Student: What is the target?

Tutor: NarL, a two-component response regulator from a gammaproteobacterium.

Student: Its sequence is MNDHQAPYSVIVIDDHPLFRRGAVQLFELDNSFKLIGDADGGEDGIELIRQLDPDLVLLDLNMKGMDGIAVLKKLNTIEHNSIIIMLTVSNSEDDIVAALRCGADGYLLKDMEPEEILIKLRRAIGGQTVLEEGISSRLANMLRNDTPAPPVNQVDFTVRENQIVALIAEGKSNKLIARELGISDGTVKVHVKNILRKLNLSSRLEIAVWAFENDYANSGQDQT

The starting minibinder, 63 residues long, is PPRSQVNLAFRVLVAGYARAEPPEDPAARAHQIRNLERIVERARGYDPELVEIAEALIERLRQ

Where does it sit?

Tutor: Its first helix lies across target Thr129, Leu139, Leu205 and Val209, while its second reaches target Phe212 to Asp215. Every structure and binding outcome here is computed, and none is measured. Each mutant edits the reference, the best binder so far.

Student: The first mutant is L13I with A15Y. Binder Leu13 rests on target Phe212 and Glu213, and Ala15 on target Ser136 and Ser137. Do these edits make a better predicted binder?

Tutor: Yes, and it becomes the reference. Ile13 adds target Val209, and Tyr15 extends to target Glu133. Both may cover the surface more fully, though neither is tested alone.

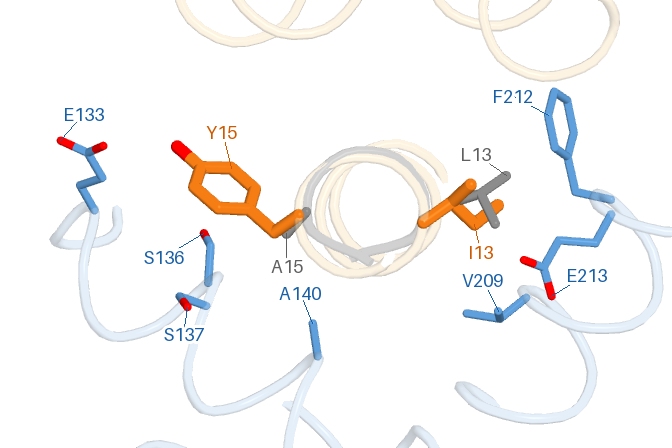
L13I and A15Y near target Val209, Phe212 and Ser136, with old side chains gray, new ones orange and target residues blue. Each close-up shows one of several predicted models, with close polar atoms joined by dashes; the discussion ignores those that don't recur across predictions.

Student: Binder Arg11 hydrogen-bonds to target Ser136, and Ile13 touches target Val209, Phe212 and Glu213. True or false: R11L with I13R weakens predicted binding.

Tutor: True, severely. No reliable complex emerges. Arginine probably suits the largely nonpolar patch under position 13 poorly, but R11L may contribute.

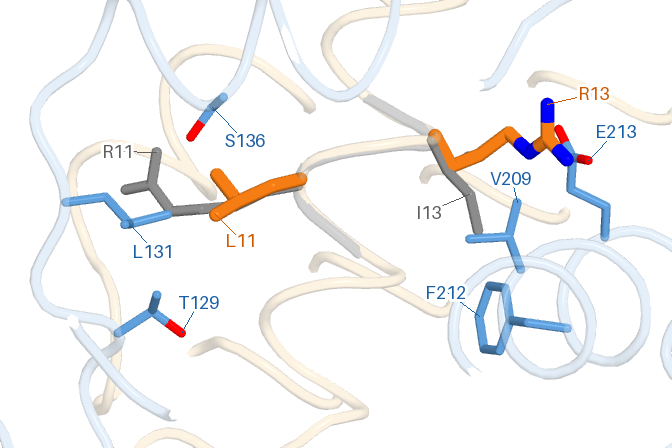
R11L and I13R overlaid on the reference pose, near target Ser136, Val209 and Phe212.

Student: Binder Leu8 contacts target Leu100, Thr129, Leu139 and Leu205; Ala9, target Ala208 and Val209; Phe10, target Phe212; and Arg34, nothing steadily. Is predicted binding enhanced by L8F, A9G, F10L and R34A?

Tutor: No, greatly diminished, with no dependable placement. Phenylalanine might crowd Leu8's pocket, glycine loosen the helix, or leucine sacrifice aromatic packing.

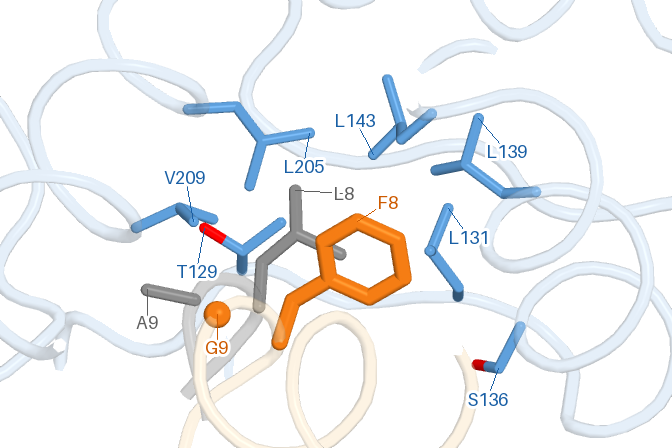
L8F and A9G near target Leu139, Leu205 and Val209.

Student: Binder Ser4 hydrogen-bonds to target Asp105, and Arg34 has no stable partner. Is S4M with R34N predicted to be stronger or weaker than the reference?

Tutor: Neither, about on par, so the reference stays. Met4 gives up that bond but adds packing against target Ile83 and Gly127, perhaps an even trade. Asn34 finds no partner either.

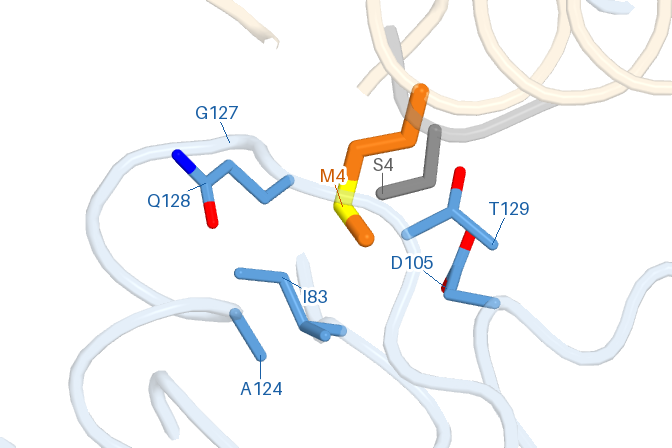
S4M near target Ile83, Asp105 and Gly127.

Student: Binder Arg3 grazes target Glu170 and Gly171, while Val12 nestles among target Leu139, Ala140, Leu143 and Val209. What is the predicted impact of R3Y with V12L?

Tutor: Binding strength decreases. Tyr3 only skims the target. Leu12 reaches target Leu205, but binder Leu8 loses target Leu139, so leucine's shape may disturb its neighbor.

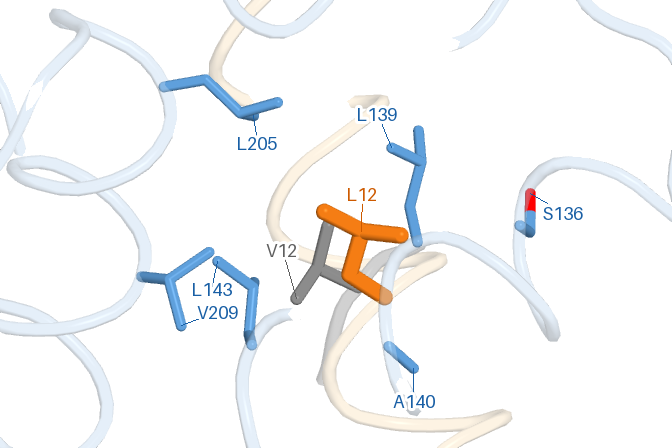
V12L among target Leu139, Leu143, Leu205 and Val209.

Student: Binder Arg11 bonds to target Ser136, and Tyr46 brushes target Gly127 and Gln128. Should R11L with Y46H count as a predicted gain of binding?

Tutor: No, it loses binding. Leu11 lies against target Thr129 and Ser136, and His46 remains peripheral. The hydrogen bonds from position 11 to target Ser136 and from binder Asn7 to target Thr129 disappear, which may contribute.

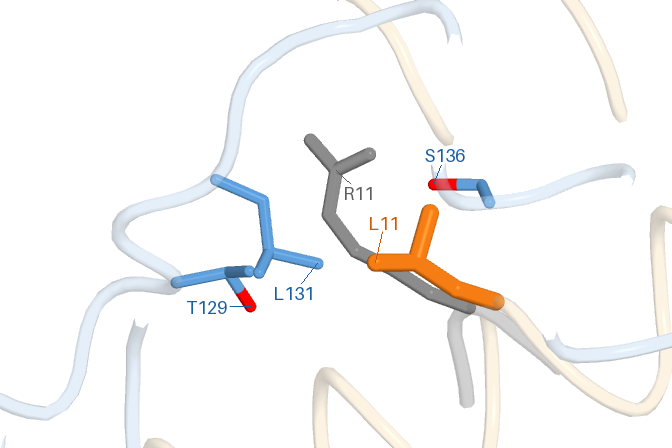
R11L near target Thr129, Leu131 and Ser136.

Student: Binder Ala9 faces target Ala208 and Val209, Ile13 covers target Val209, Phe212 and Glu213, and Asn35 just reaches the latter pair. Do A9W, I13M and N35K improve the binder in the model?

Tutor: No, it is far worse and has no trustworthy pose. Tryptophan probably cannot fit where alanine approaches so closely, although the other edits may matter.

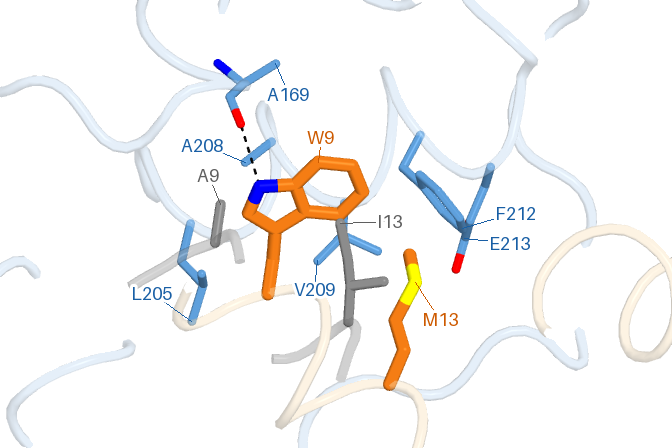
A9W and I13M near target Ala208, Val209 and Phe212.

Student: Binder Ser4 bonds to target Asp105, Gln5 to the backbone of target Ala104, Val12 sits by target Leu139 and Val209, and Ala28 has no steady contact. True or false: S4H, Q5F, V12I and A28E weaken predicted binding.

Tutor: False, it strengthens, and this becomes the reference. Phe5 settles against target Ile168, Gly171, Arg204, Leu205 and Ala208, a largely nonpolar surface suited to a ring. His4 spreads from target Ile83 to Gln128 and hydrogen-bonds to the backbone of target Ala124. Ile12 adds target Leu205, while Glu28 stays free. Better filling plausibly helps, but no edit earns sole credit.

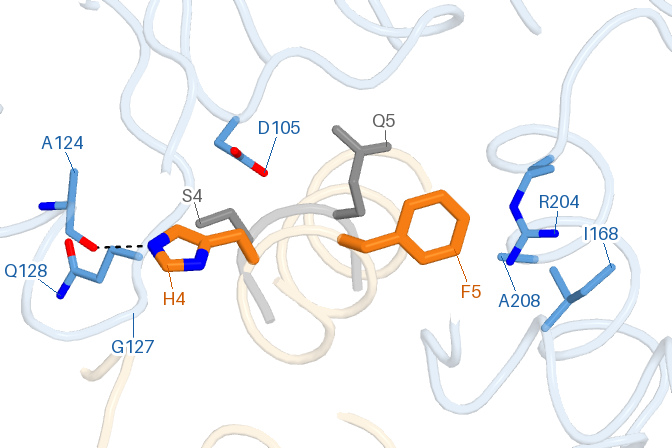
S4H and Q5F near target Asp105, Ala124, Ile168 and Arg204.

Student: Binder Arg3 leans on target Gly127, Pro48 grazes target Gln128, and Glu49 has no lasting partner. Do R3L, P48D and E49D enhance predicted binding?

Tutor: No, it is sharply diminished. Leu3 turns to target Gly171, Lys172 and Ser173, while binder Pro1 and Pro2 lose target Ile83 and Gly171, respectively. Neither aspartate engages. The binder's tip may be seated less well.

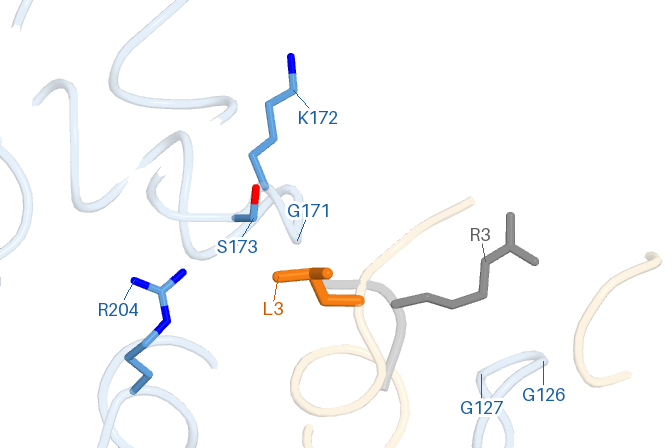
R3L near target Gly127, Gly171 and Lys172.

Student: Besides Arg3 on target Gly127, binder Asn7 bonds to the backbone of target Thr129, and Arg38 bonds to that of target Phe212 and pairs with target Asp215. Is R3L with N7P and R38E expected to be stronger or weaker?

Tutor: Much weaker, with no credible arrangement. Proline could distort the helix, and glutamate would replace a salt bridge with repulsion.

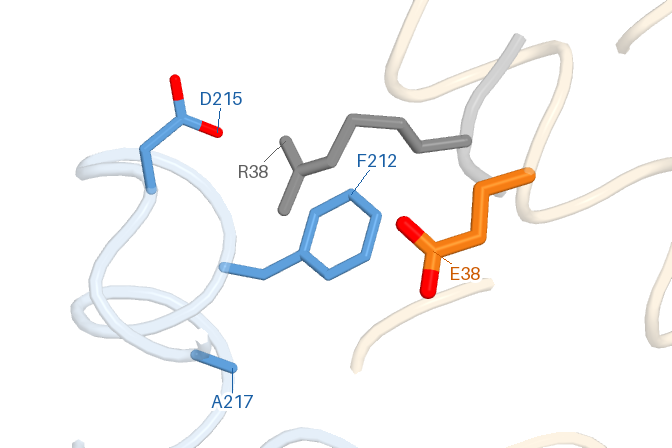
R38E near target Phe212, Asp215 and Ala217.

Student: Neither binder Arg34 nor Glu41 touches the target consistently. What do R34K and E41R do to predicted binding?

Tutor: It falls steeply, and the binder's position becomes uncertain. The contacts don't explain this.

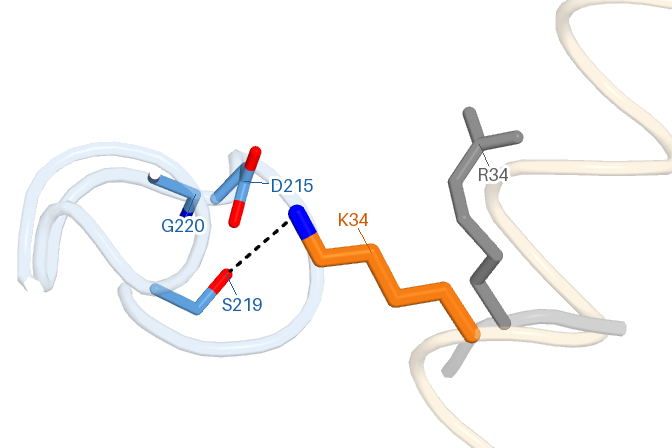
R34K near target Asp215, Ser219 and Gly220.

Student: Binder Arg3 meets target Gly127, and His4 contacts target Ile83, Asp105, Ala124, Gly127, Gln128 and Thr129. Is R3P with H4R a predicted gain?

Tutor: No, a loss. Arg4 forms a salt bridge with target Asp105 but loses target Gln128 and the backbone bond to target Thr129. Pro3 hardly engages, and binder Phe5 slips off target Ile168. The charge pair apparently cannot offset the altered fit.

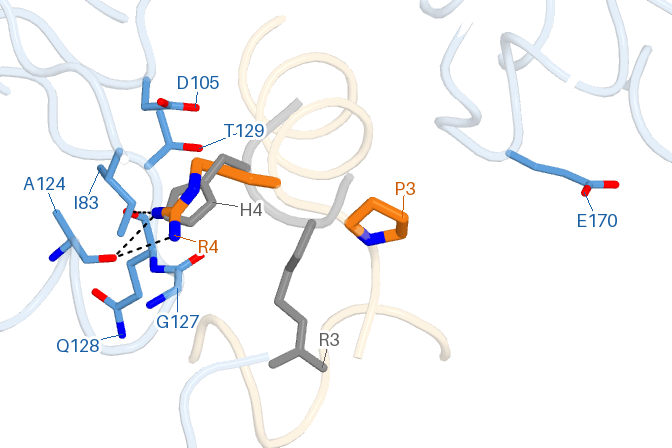
H4R and R3P near target Asp105, Thr129 and Glu170.

Student: Binder Arg11 now only brushes target Thr129 and Ser136, while Glu41 and Gln63 lack steady partners. Do R11I, E41R and Q63R make a better predicted binder?

Tutor: Yes, and all are carried into the new reference. Ile11 packs against target Ser136, Arg41 skims target Asp222, and Arg63 stays free. Binder Asp47 gains a hydrogen bond to target Gln128. Replacing an already loose arginine may cost little, though the gain's source is unclear. E41R also appeared in a much weaker mutant, so context matters.

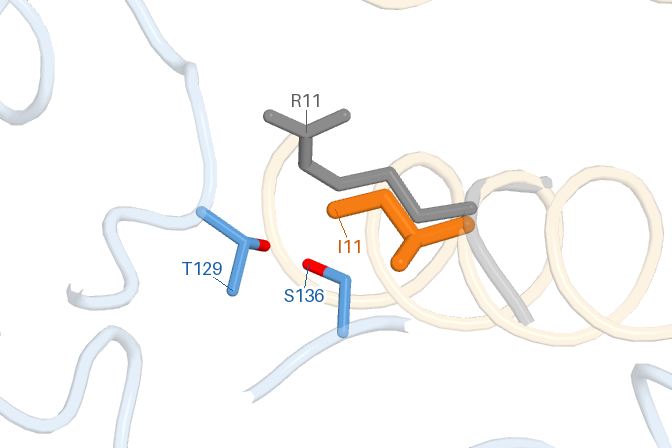
R11I beside target Thr129 and Ser136.

Student: Binder Pro1 touches target Asp105; Phe10, target Phe212; Tyr15, target Ser136 and Ser137; and Arg19, target Ser137 and Asn141. True or false: P1T, F10L, Y15L and R19E weaken predicted binding.

Tutor: True, drastically, leaving no convincing complex. Removing both aromatic rings may strip away too much packing, but the causes cannot be separated.

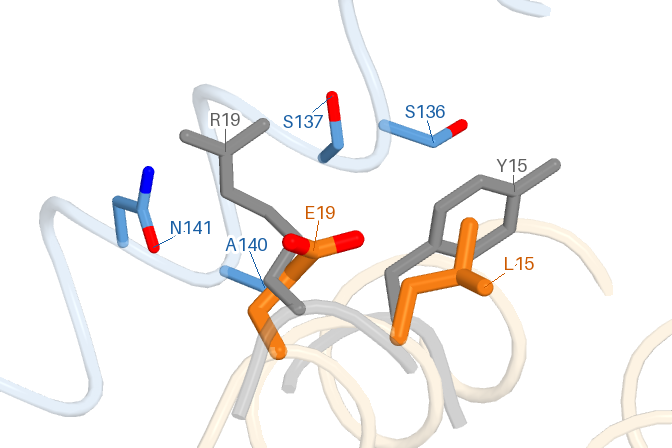
Y15L and R19E overlaid on the reference pose, near target Ser136, Ser137 and Asn141.

Student: Binder Asn7 bonds to target Thr129, Tyr17 bonds to target Glu213, and Tyr15 covers target Ser136 and Ser137. Is predicted binding enhanced by N7A, Y15Q and Y17F?

Tutor: No, heavily diminished, and no pose is reliable. Ala7 and Phe17 lack the groups that made those hydrogen bonds, and Gln15 lacks a ring, so several supports may go together.

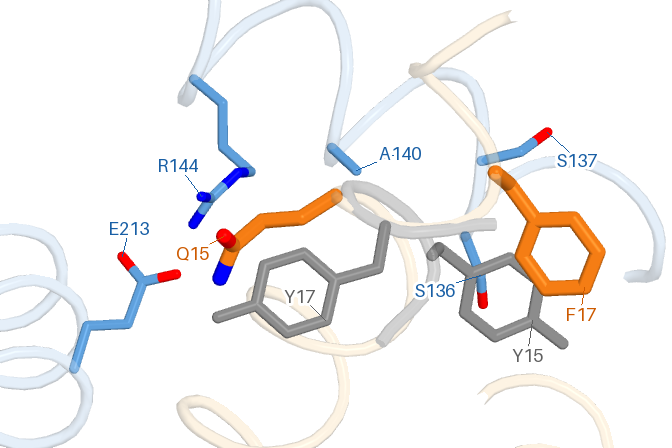
Y15Q and Y17F overlaid on the reference pose, near target Ser136, Ser137 and Glu213.

Student: Binder Phe5 occupies the patch around target Ile168 and Arg204, and Tyr15 sits on target Ser136 and Ser137. Gly16 grazes target Ala140 and Arg144, and Arg34 grazes target Asp215. With F5L, Y15F, G16R and R34A, is predicted binding stronger or weaker?

Tutor: Far weaker. Leu5 loses target Ile168 and Arg204, suggesting it underfills the patch. Phe15 adds target Ala140, Arg16 bonds to the backbone of target Leu143, and Ala34 has no partner. New contacts alone do not ensure improvement.

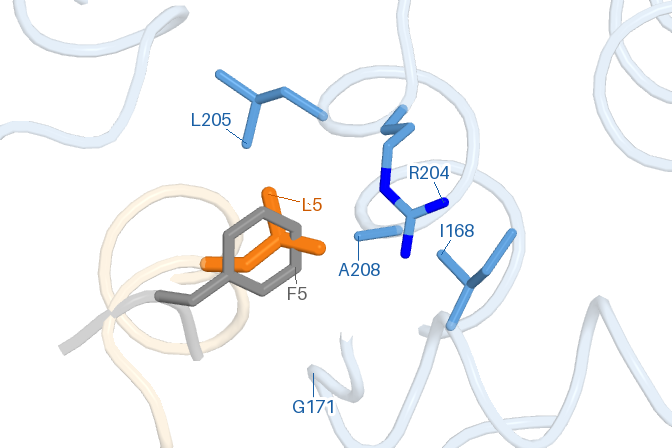
F5L near target Ile168, Arg204 and Ala208.

Student: Binder Tyr17 bonds to target Glu213, Arg34 brushes target Asp215, Arg38 grips target Phe212 and Asp215, and Ile39 touches target Phe212. How do Y17W, R34E, R38N and I39L affect predicted binding?

Tutor: It drops greatly, with no dependable binding mode. Losing the tyrosine hydroxyl and Arg38's salt bridge, while adding negative charge near target Asp215, probably undermines this acidic edge.

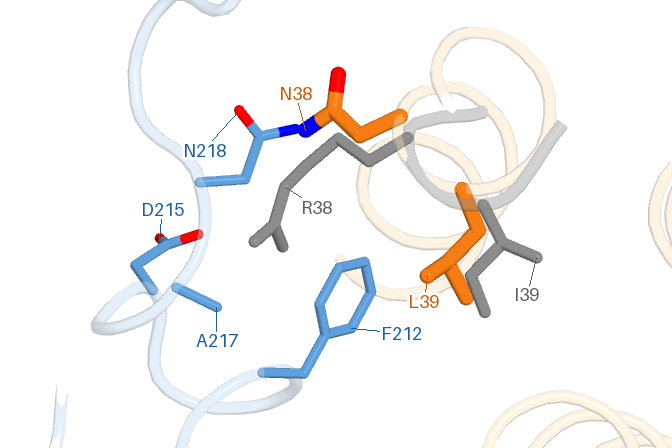
R38N and I39L overlaid on the reference pose, near target Phe212 and Asp215.

Student: Binder Arg3 bonds to the backbone of target Gly126, Ala9 lightly meets target Leu205, Ala208 and Val209, Ile13 spans target Val209, Phe212 and Glu213, and Glu49 grazes target Arg123. Should R3L, A9V, I13V and E49Y count as a predicted gain?

Tutor: No, a large loss. Val9 presses on target Ala208, Val209 and Phe212, Val13 loses target Val209, and neither Leu3 nor Tyr49 engages. Binder His4 loses target Ile83, Ala124 and Gly127, perhaps because the helix shifts.

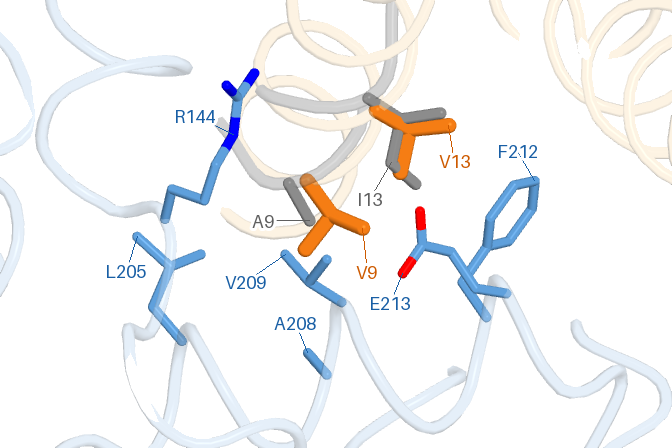
A9V and I13V near target Ala208, Val209 and Phe212.

Student: Which design is best overall?

Tutor: The reference carrying S4H, Q5F, R11I, V12I, L13I, A15Y, A28E, E41R and Q63R. It is predicted to bind far better than the start, with a confidently modelled interface.

Its sequence is PPRHFVNLAFIIIVYGYARAEPPEDPAERAHQIRNLERIVRRARGYDPELVEIAEALIERLRR

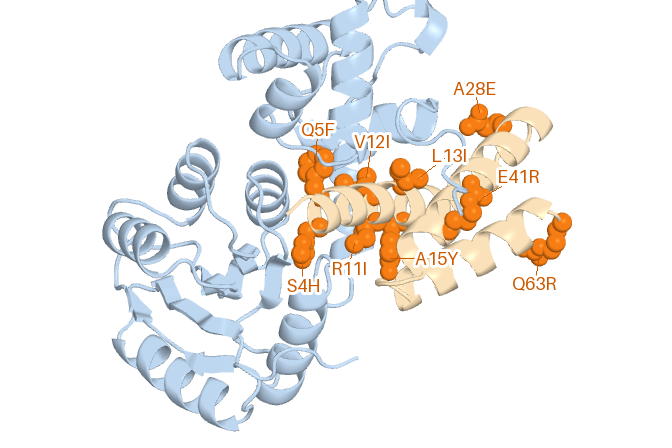
The final complex, with the target pale blue, the binder pale orange and side chains that differ from the start as orange spheres.

Student: What does this target want from a binder?

Tutor: The predictions favor a helix with a well-fitted nonpolar face: Phe5 against target Ile168 and Ala208, Leu8 against target Leu100 and Leu205, Ile12 and Ile13 around target Val209, and Phe10 on target Phe212. Position 9 seems to need a small residue such as alanine, while Ile11 and Tyr15 cover target Ser136.

Around that core they favor polar anchors: binder Arg3, His4 and Asn7 bonding to the target's backbone, and binder Tyr17 and Arg38 meeting target Glu213 and Asp215.

They disfavor bulk at binder position 9, charge at 13, smaller side chains replacing the rings, glycine or proline introduced into the core helix, and acids facing target Asp215. Because the edits came in groups, each preference remains an inference.